Design review of a nanobody against the Mos1 transposase HTH domain-containing protein of Aromia moschata

Target sequence, possibly one domain of the protein: MLSVQMKQRVNLKFLVKLGKNFSEVYAMLKEVYGNECLSRTQVFELFKRFKQGCETTEDDLRPGKHGKNW

Starting nanobody (VHH) sequence: QVQLVESGGGSVQAGGSLRLSCAASGSISSLDSMAWFRQAPGKGREGVAVIIAGKFSYDAVKGRFTISQDNAKNTLYLQMNSLKPEDTAMYYCAAVKATDSSSSGSPYGGVEYWGQGTQVTVSS

Computed backbone of the complex, before any changes:
């Protein structure tokens, strides 16, 4: 069974891909998950990680991609 | 495995409305989030709207676009109102589904699905 934390990480990455900034991402996750939301620090660290990954290039995404052209 | 197919694109005069549809081959209730992206010729892809966990929707287009989903029809919608020539783009449906990542080492533990896109052209 997938944990609520795993689902939040996936949604966080999706929001970063949409171009949302940290404050927007945290507010959106908090609104969806309430008391089960990842801490602000956890969201910030993941946000930085995913934003850096989205900025590095498509080359880092080549292996293991599915249904992705960007 | 989910396949996403967009439809409803076309040409419209500025100020008009269009509703895009994204039909899914699997149950969209099993997806963790769905979104619409767009890409104009010569520009980067940008997010337009998202539904997170089937509950909360957000849009980037100053309240002119509304995202919704109909789980019974396995369809995601984008209602576009007050269209402007700057909205001209290829519009893509996208989704993400969380997976167990403990065995794979994946940092976010999910799979992304993308449609092939539908063209929207807004003339002045």

The site was a largely helical surface, with the target's hydrophobic Val10, Phe14, Leu15 and Leu18 bordered by Lys7, Lys13 and Lys17. The starting binder gathered Ser33, Ala35, Phe37, Val50, Ala94 and Val96 around target Phe14. Its CDR2 reached the helix bearing Met28, Glu31 and Val32, and its framework met Trp70 in the target's tail. Numbering is sequential along each chain, with no antibody scheme.

All structures and binding effects here were computed, and none was measured. Each variant was built on the best design so far, called the working design, and compared with it.

Variant 1. P107Q left the predicted interface about as strong as before. The binder's Pro107, in CDR3, had only grazed target Arg9, Arg49 and Phe50, and glutamine grazed just Arg49. There was apparently little to lose, and the starting sequence remained the working design.

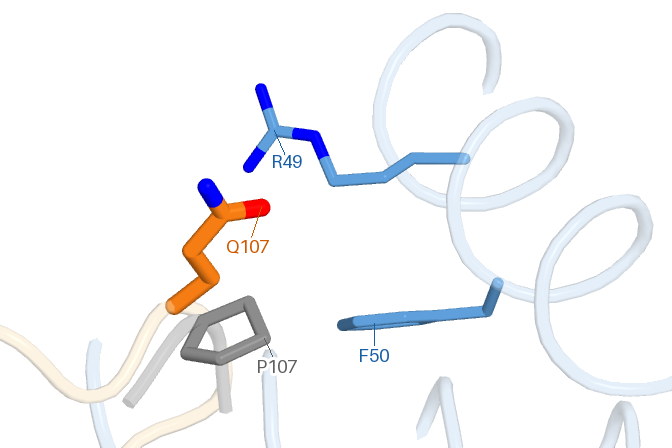
P107Q near target Arg49 and Phe50, with the old side chain gray, the new one orange and target residues blue. Throughout, dashed lines are the polar contacts of just the one model drawn; only those that persist from model to model count as bonds in the text.

Variant 2. D32E was flat for computed binding and was not kept. In CDR1, Asp32 had formed a salt bridge with target Lys7. The longer glutamate instead lay against Lys7 and Asn11 and hydrogen-bonded to Asn11, which seemed an even trade of polar contacts.

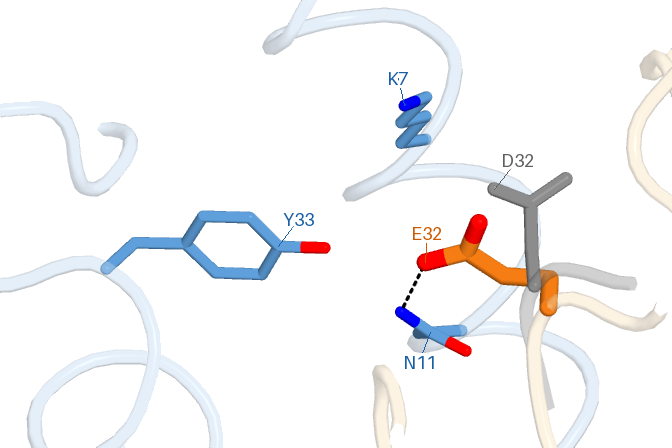
D32E with target Lys7, Asn11 and Tyr33.

Variant 3. For D32T+T99V+G110D, the predicted verdict was essentially unchanged binding. Thr32 gave up the bridge to target Lys7 and rested on Val10. In CDR3, Asp110 met target Val10 and formed a salt bridge with Lys13, while Val99, like the threonine before it, only brushed Leu2 and Met6. Gains and losses may have cancelled, and no swap was kept.

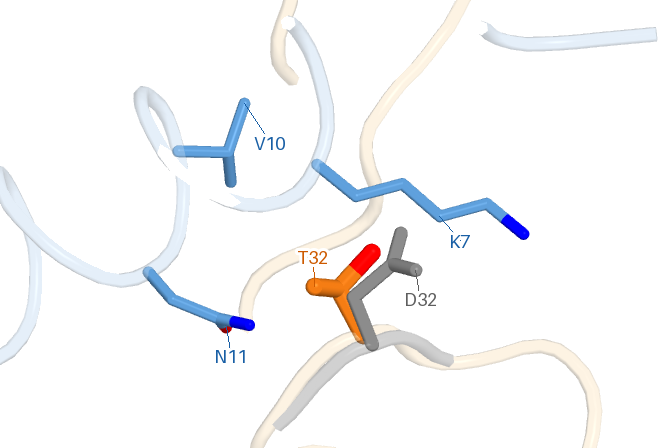
D32T with target Lys7, Val10 and Asn11.

Variant 4. The M34L+P107D binder was modelled to grip about as tightly as the working design. Position 34 in CDR1 skimmed target Phe14 with either side chain. Asp107 made no lasting contact, although target arginines had been near the proline, so the added charge apparently found no partner. Both swaps were dropped.

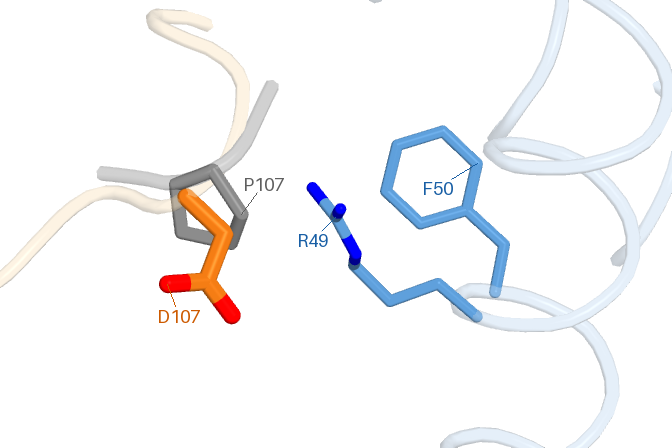
P107D near target Arg49 and Phe50.

Variant 5. With M34L+I52P+D59Q, predicted affinity sank far below the working design, and no reliable binding pose emerged. The binder's Ile52, in CDR2, had nestled among target Asn11, Leu15, Met28 and Val32, whereas Asp59 had no regular partner. Since M34L had been tolerated, proline was the main suspect: it offers less hydrophobic reach and constrains the backbone. The swaps were not separated, and all were discarded.

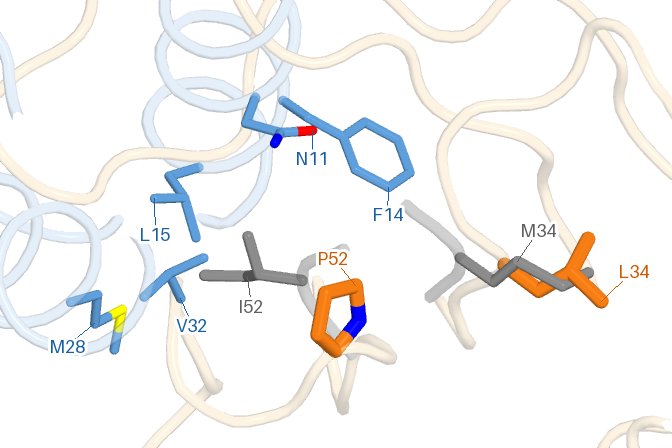
I52P and M34L laid onto the earlier design's pose, with target Asn11, Phe14, Leu15, Met28 and Val32.

Variant 6. E112Y greatly improved predicted binding. In CDR3, Glu112 had touched only target Lys17, forming a salt bridge. Tyrosine lay against Lys13, Phe14, Lys17 and Trp70, hydrogen-bonded to the backbone of Val10, and made a backbone-to-backbone bond with Gly67. The pose shifted, letting the binder's framework Gly47 hydrogen-bond to target Leu18 and Lys20. Filling the space between aromatic rings and the greasy stems of lysines was probably worth more than an exposed charge pair. This became the working design.

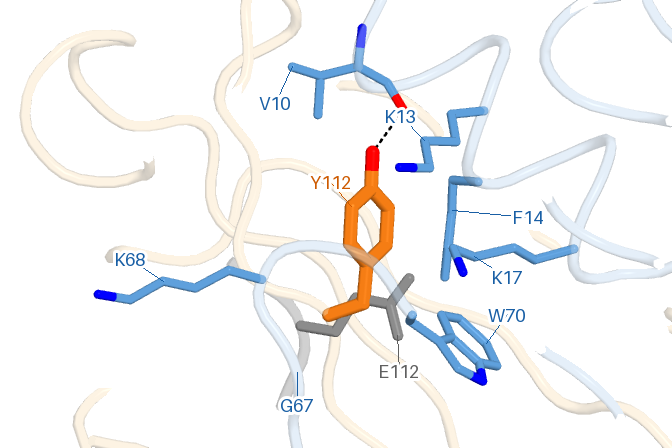
E112Y with target Val10, Lys13, Phe14, Lys17, Gly67 and Trp70.

Variant 7. A98L left the modelled interface about equally strong. Ala98 in CDR3 had touched target Val10, and leucine also reached Leu2 and Lys7. The pose moved, and binder Asp32 exchanged its Lys7 salt bridge for a hydrogen bond to Asn11. The wider contact brought no clear net benefit, and the swap was set aside.

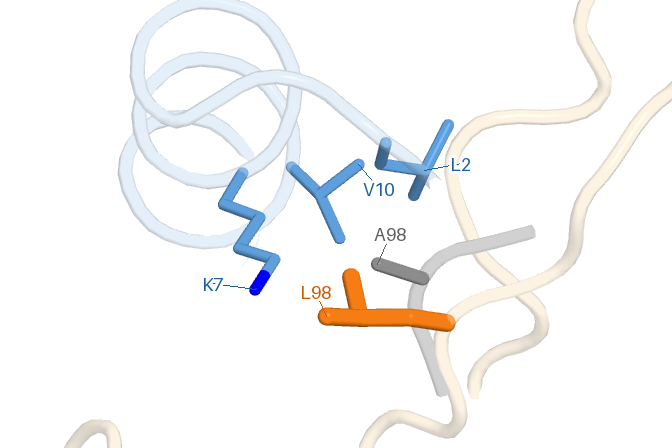
A98L with target Leu2, Lys7 and Val10.

Variant 8. S104D was neutral for computed binding and was not adopted. Neither serine nor aspartate at this CDR3 position held a persistent contact with the target, which probably explained the indifference.

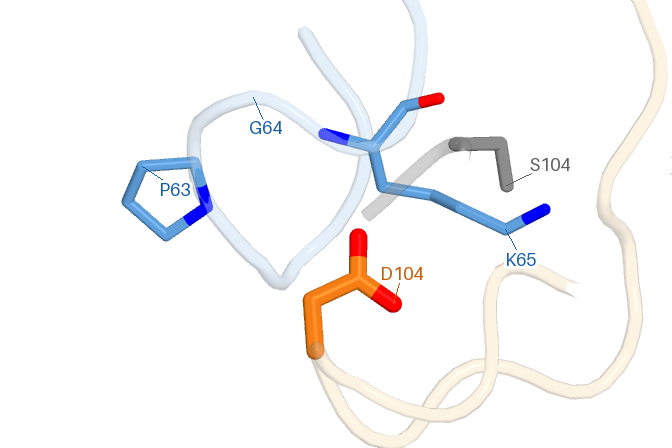
S104D, with the old binder laid onto the new pose, near target Pro63, Gly64 and Lys65.

Variant 9. The verdict on A35R+F56L+A98I was sharply reduced predicted binding, with no trustworthy pose. The binder's Ala35 had sat against target Phe14 and Leu18, Phe56 against Met28, Glu31 and Val32, and Ala98 against Val10. A long, charged arginine in the close hydrophobic quarters of position 35 was a plausible cause, though the other swaps could have contributed. None was kept.

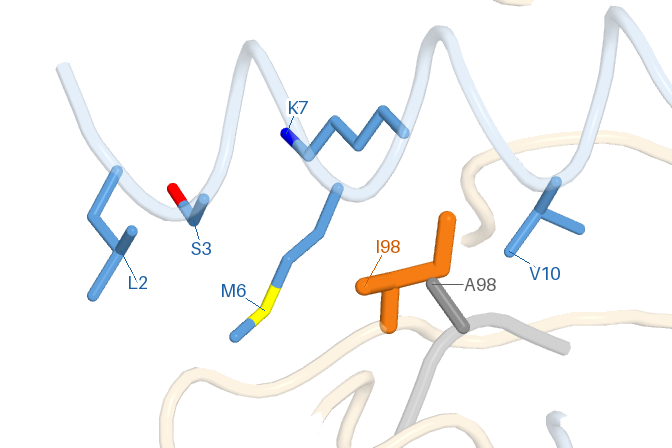
A98I with target Leu2, Met6, Lys7 and Val10.

Variant 10. The A98V+Y112E binder was predicted to grip far less tightly and was discarded. Val98 added contact with target Met6 and Lys7. Glu112 recovered the Lys17 salt bridge but surrendered the tyrosine's contacts with Val10, Lys13, Phe14, Gly67 and Trp70. The pose shifted, and binder Gly47 lost its bond to target Lys20. Because this reversed variant 6, the loss of tyrosine was the likely cause.

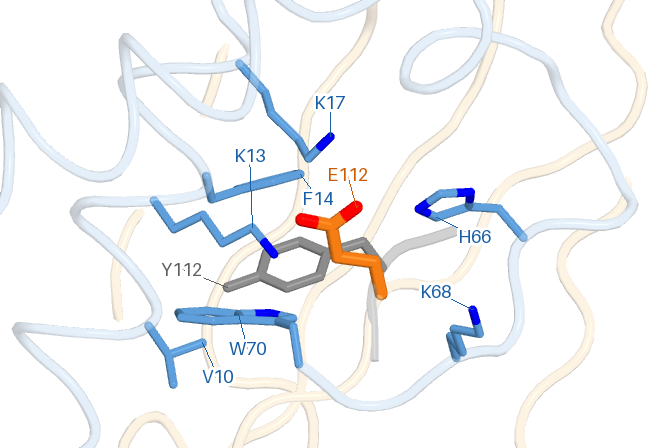
Y112E with target Val10, Lys13, Phe14, Lys17 and Trp70.

Variant 11. For S33H+I52Y+A94F, expected affinity fell far below the working design, and the binder could not be placed with confidence. Its Ser33 had hydrogen-bonded to target Asn11 and, like Ala94, touched Phe14, while Ile52 had occupied the patch around Leu15 and Met28. Each swap put a ring where a smaller side chain already met the target, so crowding seemed likely, without singling out one swap. All were dropped.

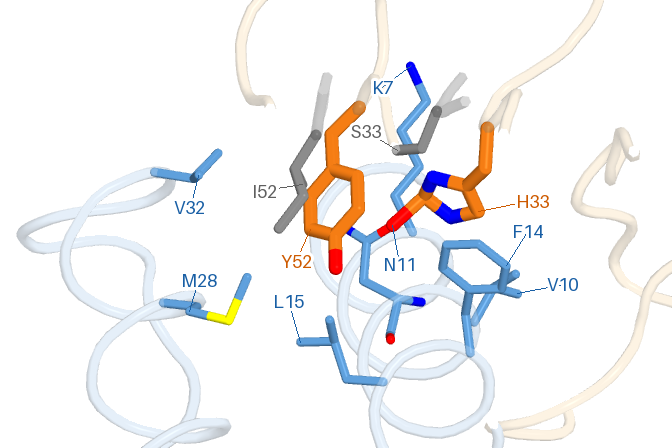
I52Y and S33H with target Asn11, Phe14, Leu15, Met28 and Val32.

Variant 12. Y58F left predicted binding practically unaltered. In the working design, CDR2's Tyr58 lay against target Lys20 and Met28 and hydrogen-bonded to Glu24. Phenylalanine kept the ring contacts in a shifted pose and lost the bond, suggesting that the hydroxyl contributed little. The swap was not retained.

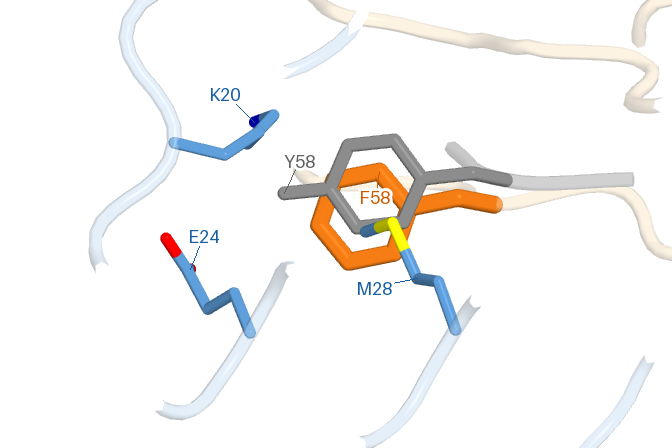
Y58F with target Lys20, Glu24 and Met28.

Variant 13. T99V+Y112M kept the modelled interface at about the same strength. Binder position 99 still only brushed target Leu2. Met112 preserved contact with target Phe14, Lys17 and Trp70 and made a backbone bond with Lys68, but lacked the tyrosine's bond to Val10. Set beside the glutamate results, this suggested that hydrophobic bulk mattered more here than the hydroxyl or the ring itself. The working design stood.

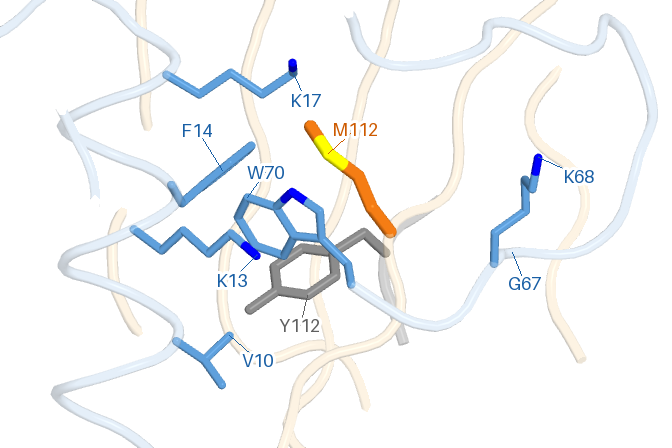
Y112M with target Phe14, Lys17, Lys68 and Trp70.

Variant 14. S33Q+V50I+Y112R was strongly negative for computed binding and gave no dependable pose. The swaps enlarged binder Ser33 beside target Asn11 and Phe14, enlarged Val50 beside Leu15, and replaced the tyrosine next to Lys13 and Lys17 with a positive charge. Crowding or repulsion could have been responsible, and none was carried forward.

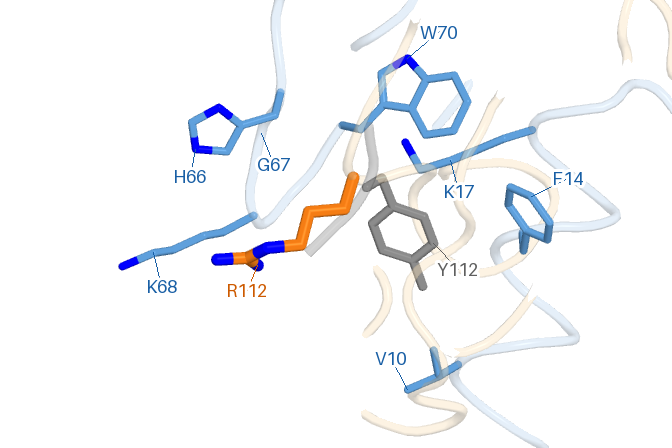
Y112R laid onto the earlier design's pose, with target Val10, Phe14, Lys17 and Trp70.

Variant 15. The predicted verdict on M34V+I52L+A98L was improved binding. Val34 still only skimmed target Phe14, and Leu52 kept the isoleucine's partners, Asn11, Leu15, Met28 and Val32. Leu98 extended from Val10 to Leu2 and Lys7, and binder Asp32 again moved from Lys7 to Asn11. A98L alone had been neutral, so the gain may have come from a subtler fit at 34 or 52, or from the combination; the contacts did not settle it. All three entered the working design.

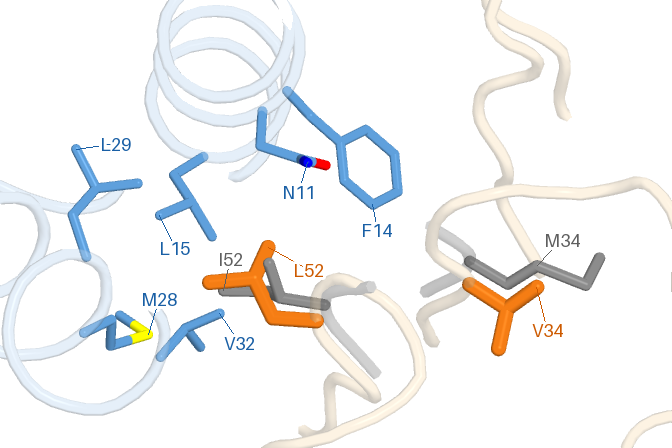
I52L and M34V with target Asn11, Phe14, Leu15, Met28 and Val32.

Variant 16. The D100F+V111N binder was modelled to grip more tightly and became the working design. In CDR3, Asp100 had grazed target Leu2, but Phe100 found no regular partner. Asn111 touched target His66, where valine had made no stable contact. Binder Pro107 also settled against target Ser3 and Lys7, while Leu98 left Leu2. A rearranged loop may have helped, but neither swap could be credited alone.

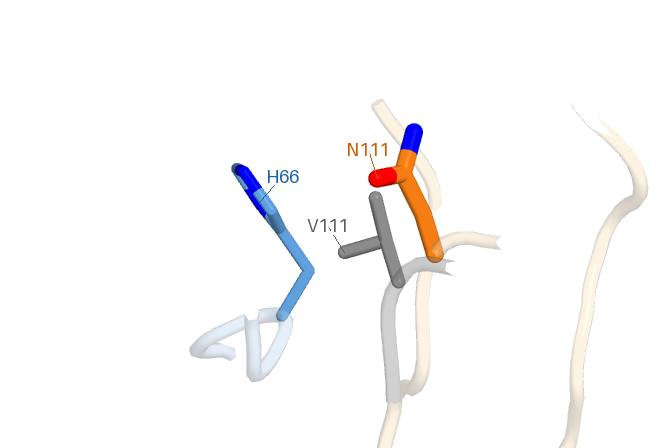
V111N with target His66.

Variant 17. With D32E+F56P+Y58T, predicted affinity rose above the working design, and all three swaps were adopted. Glu32 kept the hydrogen bond to target Asn11 and also lay against that residue. In CDR2, Pro56 gave up the phenylalanine's contacts with target Glu31 and Val32, and Thr58 gave up the tyrosine's contact with Met28, which binder Val50 now reached. D32E had been neutral in an earlier background, and the contacts did not readily explain the gain. The two aromatic rings were apparently dispensable in this combination.

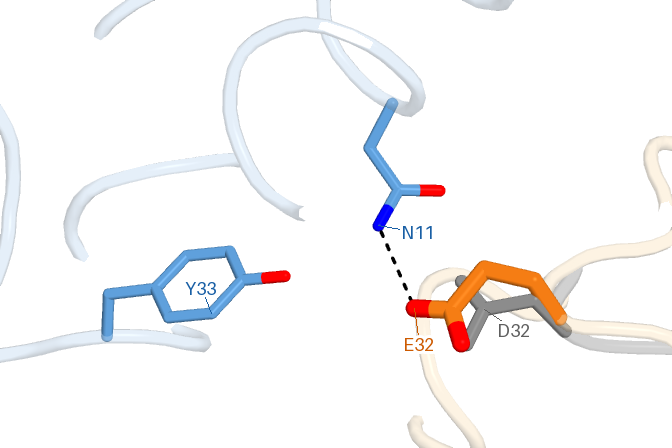
D32E with target Asn11 and Tyr33.

Variant 18. N111D made no appreciable difference to predicted binding and was not kept. The binder's Asn111 no longer held target His66 consistently in the working design, and aspartate found no lasting partner either. That cast doubt on the His66 contact as the source of the gain in variant 16.

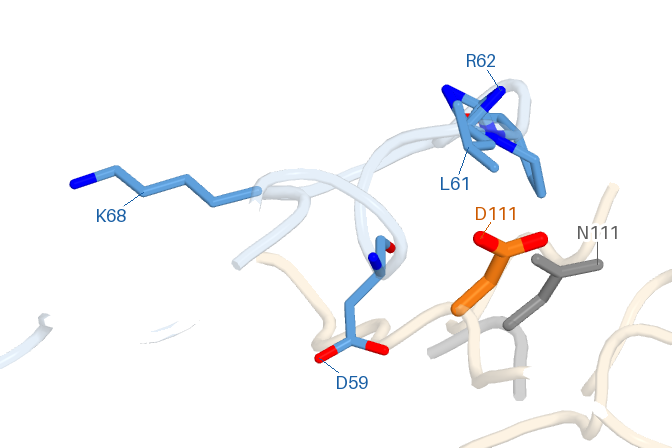
N111D near target Asp59, Leu61, Arg62 and Lys68.

The best design overall was variant 17, which carried D32E+M34V+I52L+F56P+Y58T+A98L+D100F+V111N+E112Y. It was predicted to bind far better than the start, with a confidently modelled interface.

Final sequence: QVQLVESGGGSVQAGGSLRLSCAASGSISSLESVAWFRQAPGKGREGVAVILAGKPSTDAVKGRFTISQDNAKNTLYLQMNSLKPEDTAMYYCAAVKLTFSSSSGSPYGGNYYWGQGTQVTVSS

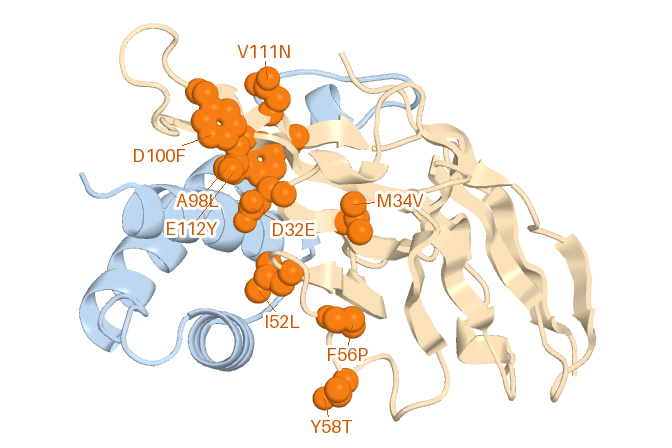
The whole final complex, with the target pale blue, the binder pale orange and side chains that differ from the start as orange spheres.

Above all, the predictions favored a large, uncharged side chain at binder position 112, against target Phe14, Lys17 and Trp70. Tyrosine gave the only gain traced to a single swap, and methionine did about as well. Glutamate was much poorer despite its salt bridge, and arginine appeared only in a variant that lost its pose.

Around target Phe14, the favored designs kept small residues, Ser33, Ala35 and Ala94, alongside Val96. They placed a branched aliphatic residue at 52 against target Leu15, Met28 and Val32. Bulkier residues at 33, 35 or 94, and proline or tyrosine at 52, looked best avoided, though each was tried only with other swaps. The framework also carried the final interface, with Phe37 and Trp114 against target Trp70 and Gly47 hydrogen-bonded to Leu18 and Lys20.

At the rim, the best model had binder Glu32 and Ser33 bonded to target Asn11, Lys55 against Glu31 and Val32, and Leu98 and Pro107 along the helix bearing Lys7. Acidic swaps at 104, 107, 110 and 111 brought no predicted gain. Despite the target's many lysines, the predictions favored close hydrophobic cover of the Phe14 surface over added charge pairs.